The surface this antibody covered on its target, a YlxR domain-containing protein from Bacillota, was a patch of strands, loops and helices rich in arginine and lysine, with methionine among the positive charges.

The target sequence: MKTKKVPMRMCLSCRTMKPKKDLIRIVLSQDNKVLMDLTGKKNGRGAYICDDLECFLKAKKSRNIERTFSVVNDDIIYNDLEEYINRKR

The starting antibody Fv: VH: EVQLVQSGAEVKKPGSSVKVSCKASGGIFSDQNFSWVRQAPGQGLEWMGVIFPIVDKANYAQKFQGRVTITADESTSTAYMELSSLRSEDTAVYYCARVTAPFTYLDSWGQGTLVTVSS VL: NFMLTQPHSVSESPGKTVTISCTRSSGTYDDNSVQWYQQRPGSAPTTVILENSYRPSGVPDRFSGSIDSSSNSASLTISGLKTEDEADYYCQSNGDDGNEWVFGGGTKLTVL

Every structure and outcome here was computed by modelling the interface, and none was measured. Numbering runs sequentially along each chain. Antibody residues are labelled heavy-chain or light-chain, and unlabelled ones belong to the target.

Given aspartate in place of heavy-chain Asn33 and proline in place of heavy-chain Ala101, the antibody was predicted to bind better. Neither original residue had a steady partner, whereas the aspartate formed a salt bridge with Arg15 and the proline rested against Thr68. Either could have helped, and both were carried forward into the baseline, the best design so far.

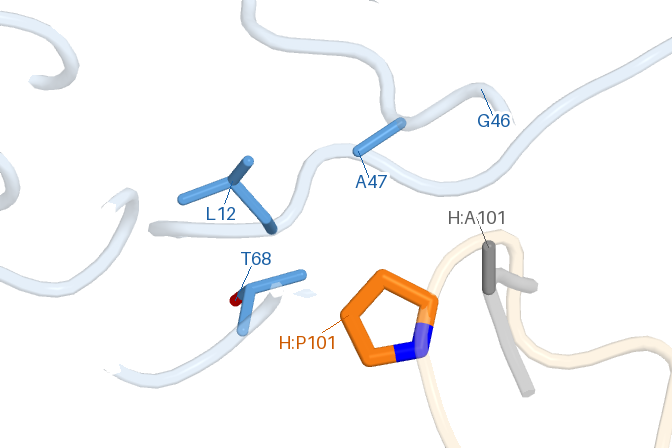
Proline in place of heavy-chain Ala101, with the old side chain gray, the new one orange, and target residues including Leu12 and Thr68 blue. Throughout, dashed lines are the polar contacts of just the one model drawn; the text counts only contacts that most of the models share.

Once glutamine stood in place of light-chain Asp31, predicted affinity was about the same. Both residues leaned on Pro7 and hydrogen-bonded to Arg9 through their backbone, contacts that need no negative charge. The baseline kept its aspartate.

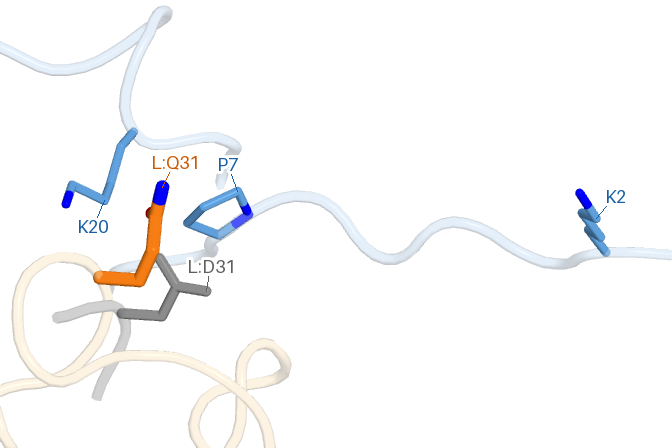
Glutamine in place of light-chain Asp31, near target Lys2, Pro7 and Lys20.

Tyrosine in place of light-chain Asp30 left the modelled hold neither tighter nor looser. Each side chain only grazed Lys20, so the ring apparently had little to engage, and it was not kept.

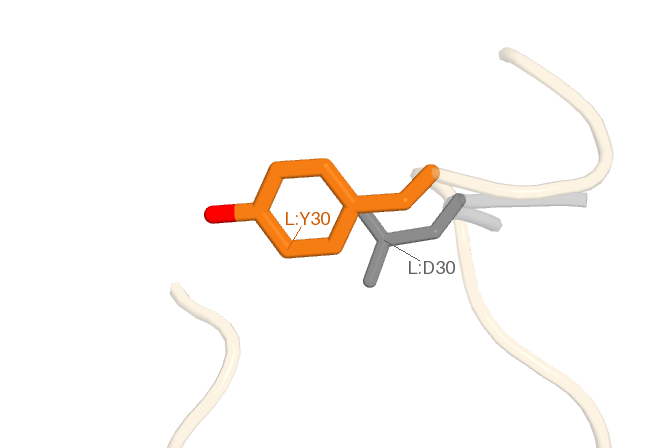
Tyrosine in place of light-chain Asp30, with no target residue close enough to draw.

With serine in place of heavy-chain Ile54, the antibody was expected to bind more strongly. Isoleucine had pressed against Arg15, which serine hardly reached, and heavy-chain Thr104 gained contact with Arg9. A small polar residue may have sat more comfortably beside the charged arginine. This mutant became the baseline.

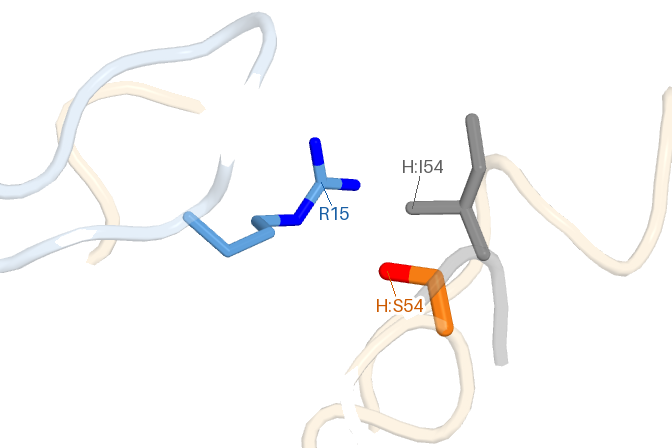
Serine in place of heavy-chain Ile54, beside target Arg15.

Given serine in place of light-chain Tyr54, the antibody was predicted to bind worse. The ring had lain across Gln30, Gly44 and Arg45, while serine merely brushed Gly44, and the backbone hydrogen bond from light-chain Arg55 to Gln30 disappeared. The broad aromatic face probably mattered, and tyrosine stayed.

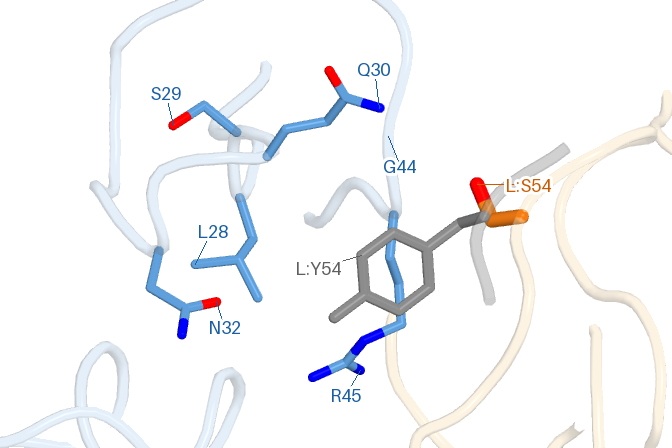
Serine in place of light-chain Tyr54, near target Gln30, Gly44 and Arg45.

Once the sequence carried valine in place of heavy-chain Phe103 and leucine in place of light-chain Glu51, computed affinity was far lower. The phenylalanine had nestled against Met10, Leu12 and Arg15, while the glutamate had lain along Arg45 and hydrogen-bonded to the backbone of Gly46. The mutant could not be placed reliably on the target, so its contacts were unknown. Both mutations were dropped, with neither singled out as the cause.

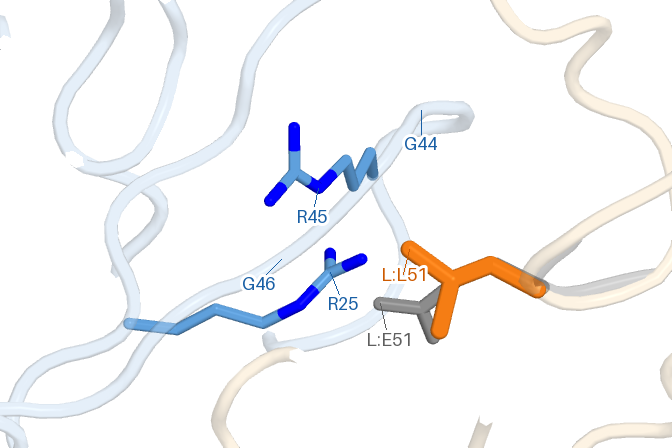
Leucine in place of light-chain Glu51, laid onto the earlier design's pose near target Arg45 and Gly46.

Leucine in place of heavy-chain Phe52 loosened the predicted hold. The ring had touched Met10, but leucine found no lasting partner, and the antibody shifted on the target. Aromatic rings pair well with methionine's sulfur, which may explain why another hydrophobic residue was not enough. Phenylalanine remained.

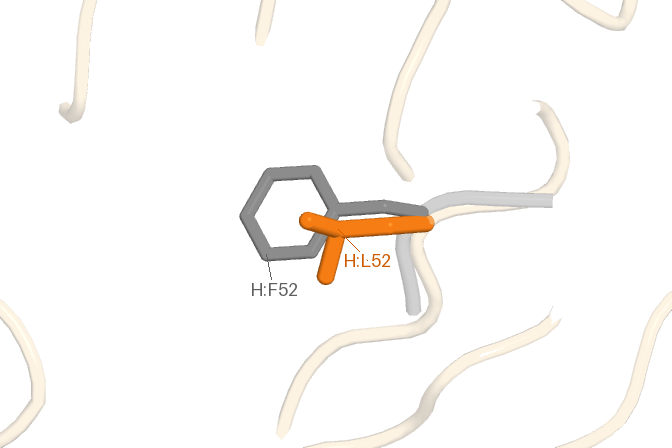
Leucine in place of heavy-chain Phe52, with the old binder laid onto the new pose and no target residue close enough to draw.

With tyrosine in place of light-chain Ser33 and glutamine in place of light-chain Asn94, modelled binding was weaker. Neither position had held a steady contact, and now only the tyrosine skimmed Arg9. Meanwhile, the third heavy-chain binding loop lost contacts with Gly46, Tyr48 and Arg9, perhaps displaced by the added bulk. The pair was set aside.

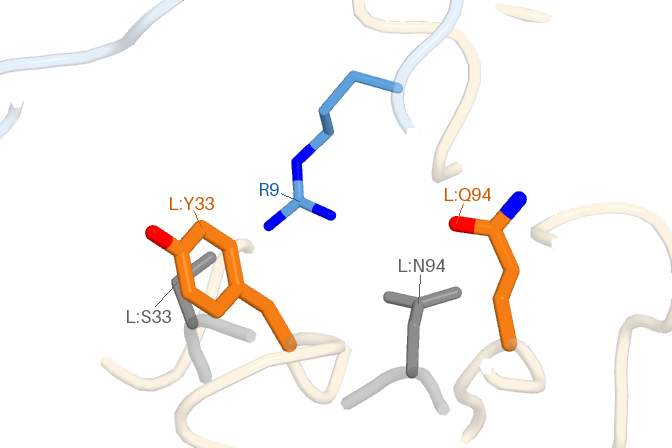
Tyrosine in place of light-chain Ser33 and glutamine in place of light-chain Asn94, with target Arg9.

Given tyrosine in place of heavy-chain Pro102 and aspartate in place of light-chain Leu50, the antibody was expected to bind worse. Proline had met Gly46 and Tyr48, whereas tyrosine spread over Arg45, Gly46, Ala47 and Phe69. The aspartate, a framework residue, turned a faint contact with Arg45 into a salt bridge. However, the pose moved and heavy-chain Phe103 lost Leu12 and Arg15, possibly outweighing those additions. Neither mutation was kept.

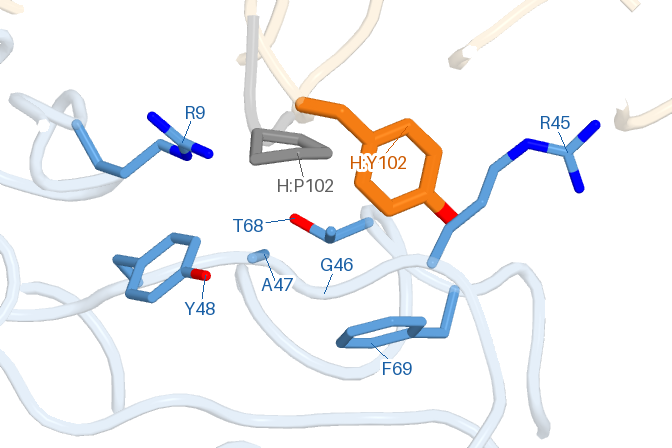
Tyrosine in place of heavy-chain Pro102, among target residues including Arg45, Gly46, Tyr48 and Phe69.

Once glutamine was in place of light-chain Glu51, predicted affinity was lower. It preserved both the contact with Arg45 and the hydrogen bond to the Gly46 backbone. Since the two side chains are similar in shape, the likely cost was losing a negative charge beside the arginine. Glutamate stayed.

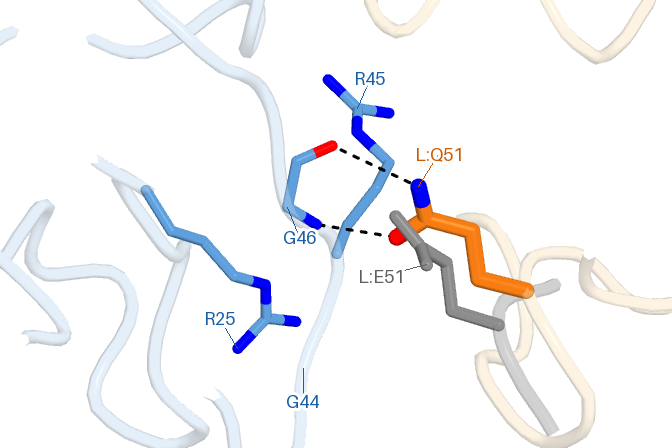
Glutamine in place of light-chain Glu51, near target Arg25, Arg45 and Gly46.

Isoleucine in place of heavy-chain Val55, together with arginine in place of heavy-chain Thr100, made the computed hold far looser. Isoleucine lost valine's contact with Arg15. Where threonine had scarcely reached Arg45, arginine touched Thr68 and hydrogen-bonded to Ser70 and the Arg67 backbone, but the neighboring prolines changed partners. Loop rearrangement or extra positive charge on a basic surface may have hurt, though the mutations were not tested separately. The baseline stood.

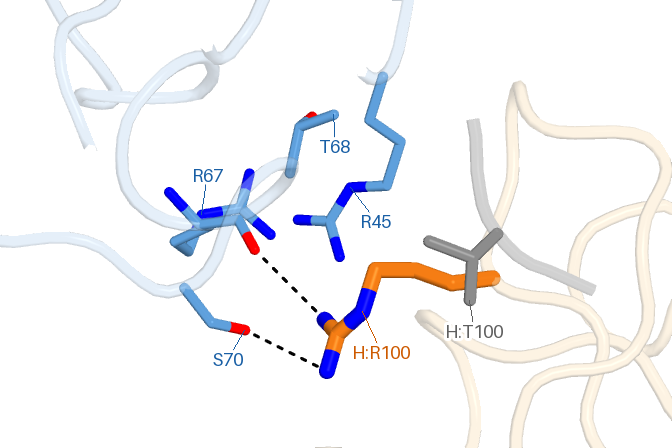
Arginine in place of heavy-chain Thr100, near target Arg45, Arg67, Thr68 and Ser70.

With asparagine in place of heavy-chain Pro102, predicted binding was stronger. The position traded Gly46 and Tyr48 for Thr68 as the pose shifted. Heavy-chain Phe52 reached Arg15, heavy-chain Val55 reached Cys14, and heavy-chain Asp31 exchanged its salt bridge to Arg67 for a backbone hydrogen bond. Releasing proline's constraint may have let the loop settle better, even though heavy-chain Phe103 left Leu12 and Arg15. This became the baseline.

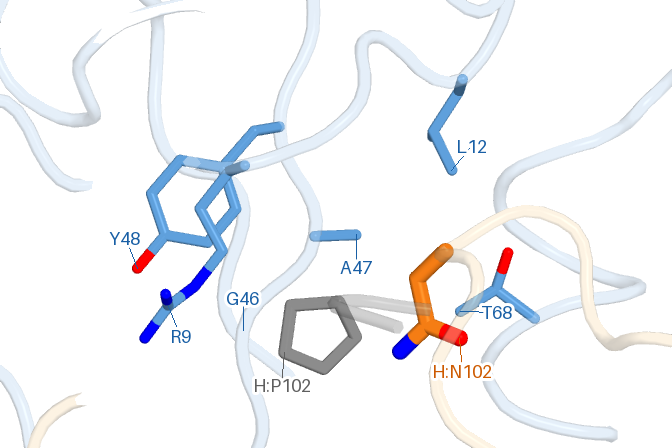
Asparagine in place of heavy-chain Pro102, among target residues including Gly46, Tyr48 and Thr68.

Given tryptophan in place of heavy-chain Tyr105, the antibody was predicted to bind much as before. Both rings made only glancing contact with Arg45, so the larger one seemed to add nothing, and tyrosine was retained.

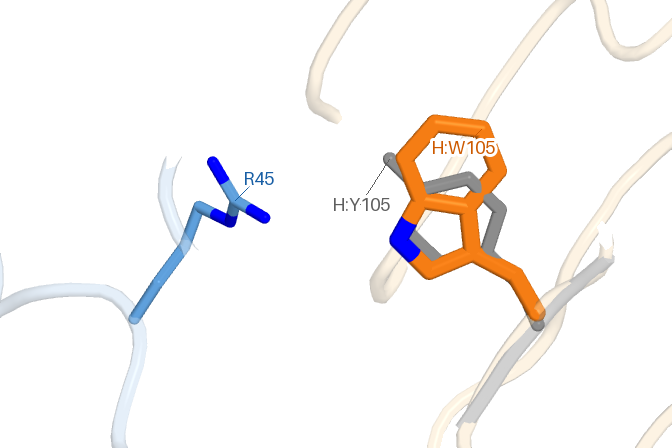
Tryptophan in place of heavy-chain Tyr105, beside target Arg45.

Once tyrosine stood in place of heavy-chain Asn102, expected affinity was far lower. It kept the Thr68 contact, added a hydrogen bond there and reached Leu12 and Arg15. Yet the antibody moved, heavy-chain Asp31 lost its backbone hydrogen bonds to Arg15 and Arg67, and heavy-chain Phe52 left Arg15. The bulky ring probably made its contacts at the expense of others, and asparagine stayed.

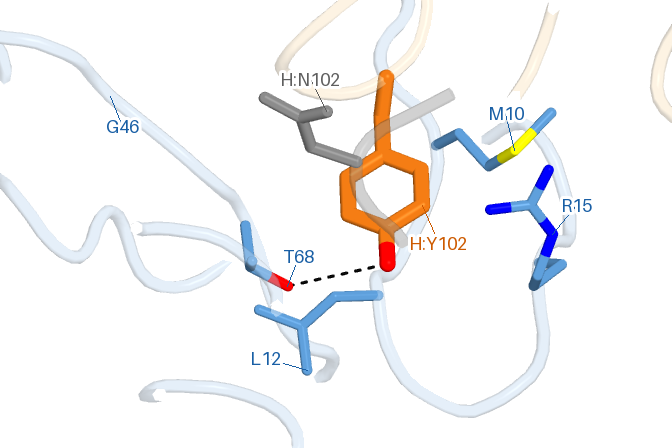
Tyrosine in place of heavy-chain Asn102, near target Leu12, Arg15 and Thr68.

Phenylalanine in place of heavy-chain Val55, with valine in place of light-chain Trp101, left the modelled hold far looser. Phenylalanine kept Cys14 and added Arg15, while the light-chain position had no steady target contact before or after. These contacts did not explain the result, although the tryptophan may have supported the antibody's own loops. Neither mutation was kept.

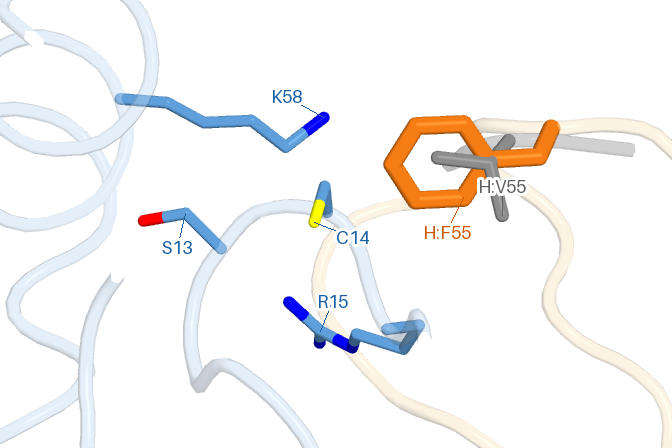
Phenylalanine in place of heavy-chain Val55, near target Ser13, Cys14, Arg15 and Lys58.

The best design overall was the baseline carrying heavy-chain Asp33, Ser54, Pro101 and Asn102, with the light chain unchanged. It was predicted to bind far better than the start, through a confidently modelled interface.

Its sequence: VH: EVQLVQSGAEVKKPGSSVKVSCKASGGIFSDQDFSWVRQAPGQGLEWMGVIFPSVDKANYAQKFQGRVTITADESTSTAYMELSSLRSEDTAVYYCARVTPNFTYLDSWGQGTLVTVSS VL: NFMLTQPHSVSESPGKTVTISCTRSSGTYDDNSVQWYQQRPGSAPTTVILENSYRPSGVPDRFSGSIDSSSNSASLTISGLKTEDEADYYCQSNGDDGNEWVFGGGTKLTVL

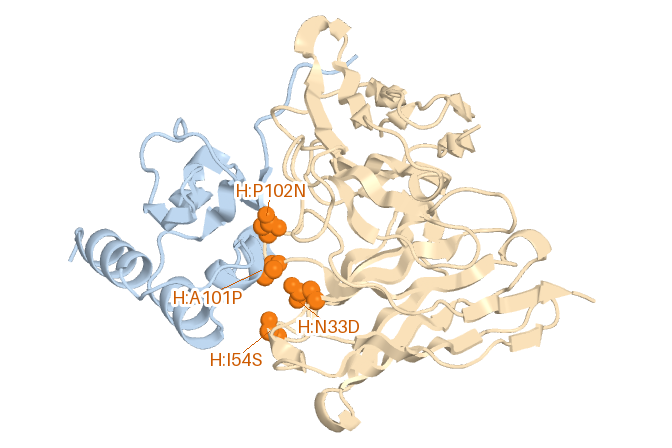
The whole final complex, with the target pale blue, the binder pale orange and side chains that differ from the start as orange spheres.

For this target, the predictions favored acidic and aromatic side chains around the arginines. In the best design, heavy-chain Asp33 paired with Arg15, the backbone of heavy-chain Asp31 held Arg15 and Arg67, and light-chain Glu51 and Tyr54 met Arg45 with a charge and a ring. Heavy-chain Phe52 and Phe103 gave Met10 aromatic partners. Compact residues suited the positions nearby: heavy-chain Ser54 hydrogen-bonded to Lys58, heavy-chain Val55 touched Cys14, and heavy-chain Pro101 and Asn102 lay against Thr68.

The predictions argued against removing the contacting rings, neutralizing light-chain Glu51 or putting a bulky tyrosine at heavy-chain position 102. Less certainly, since the evidence came from paired mutations, they also discouraged adding positive charge or altering light-chain residues that had no steady hold on the target.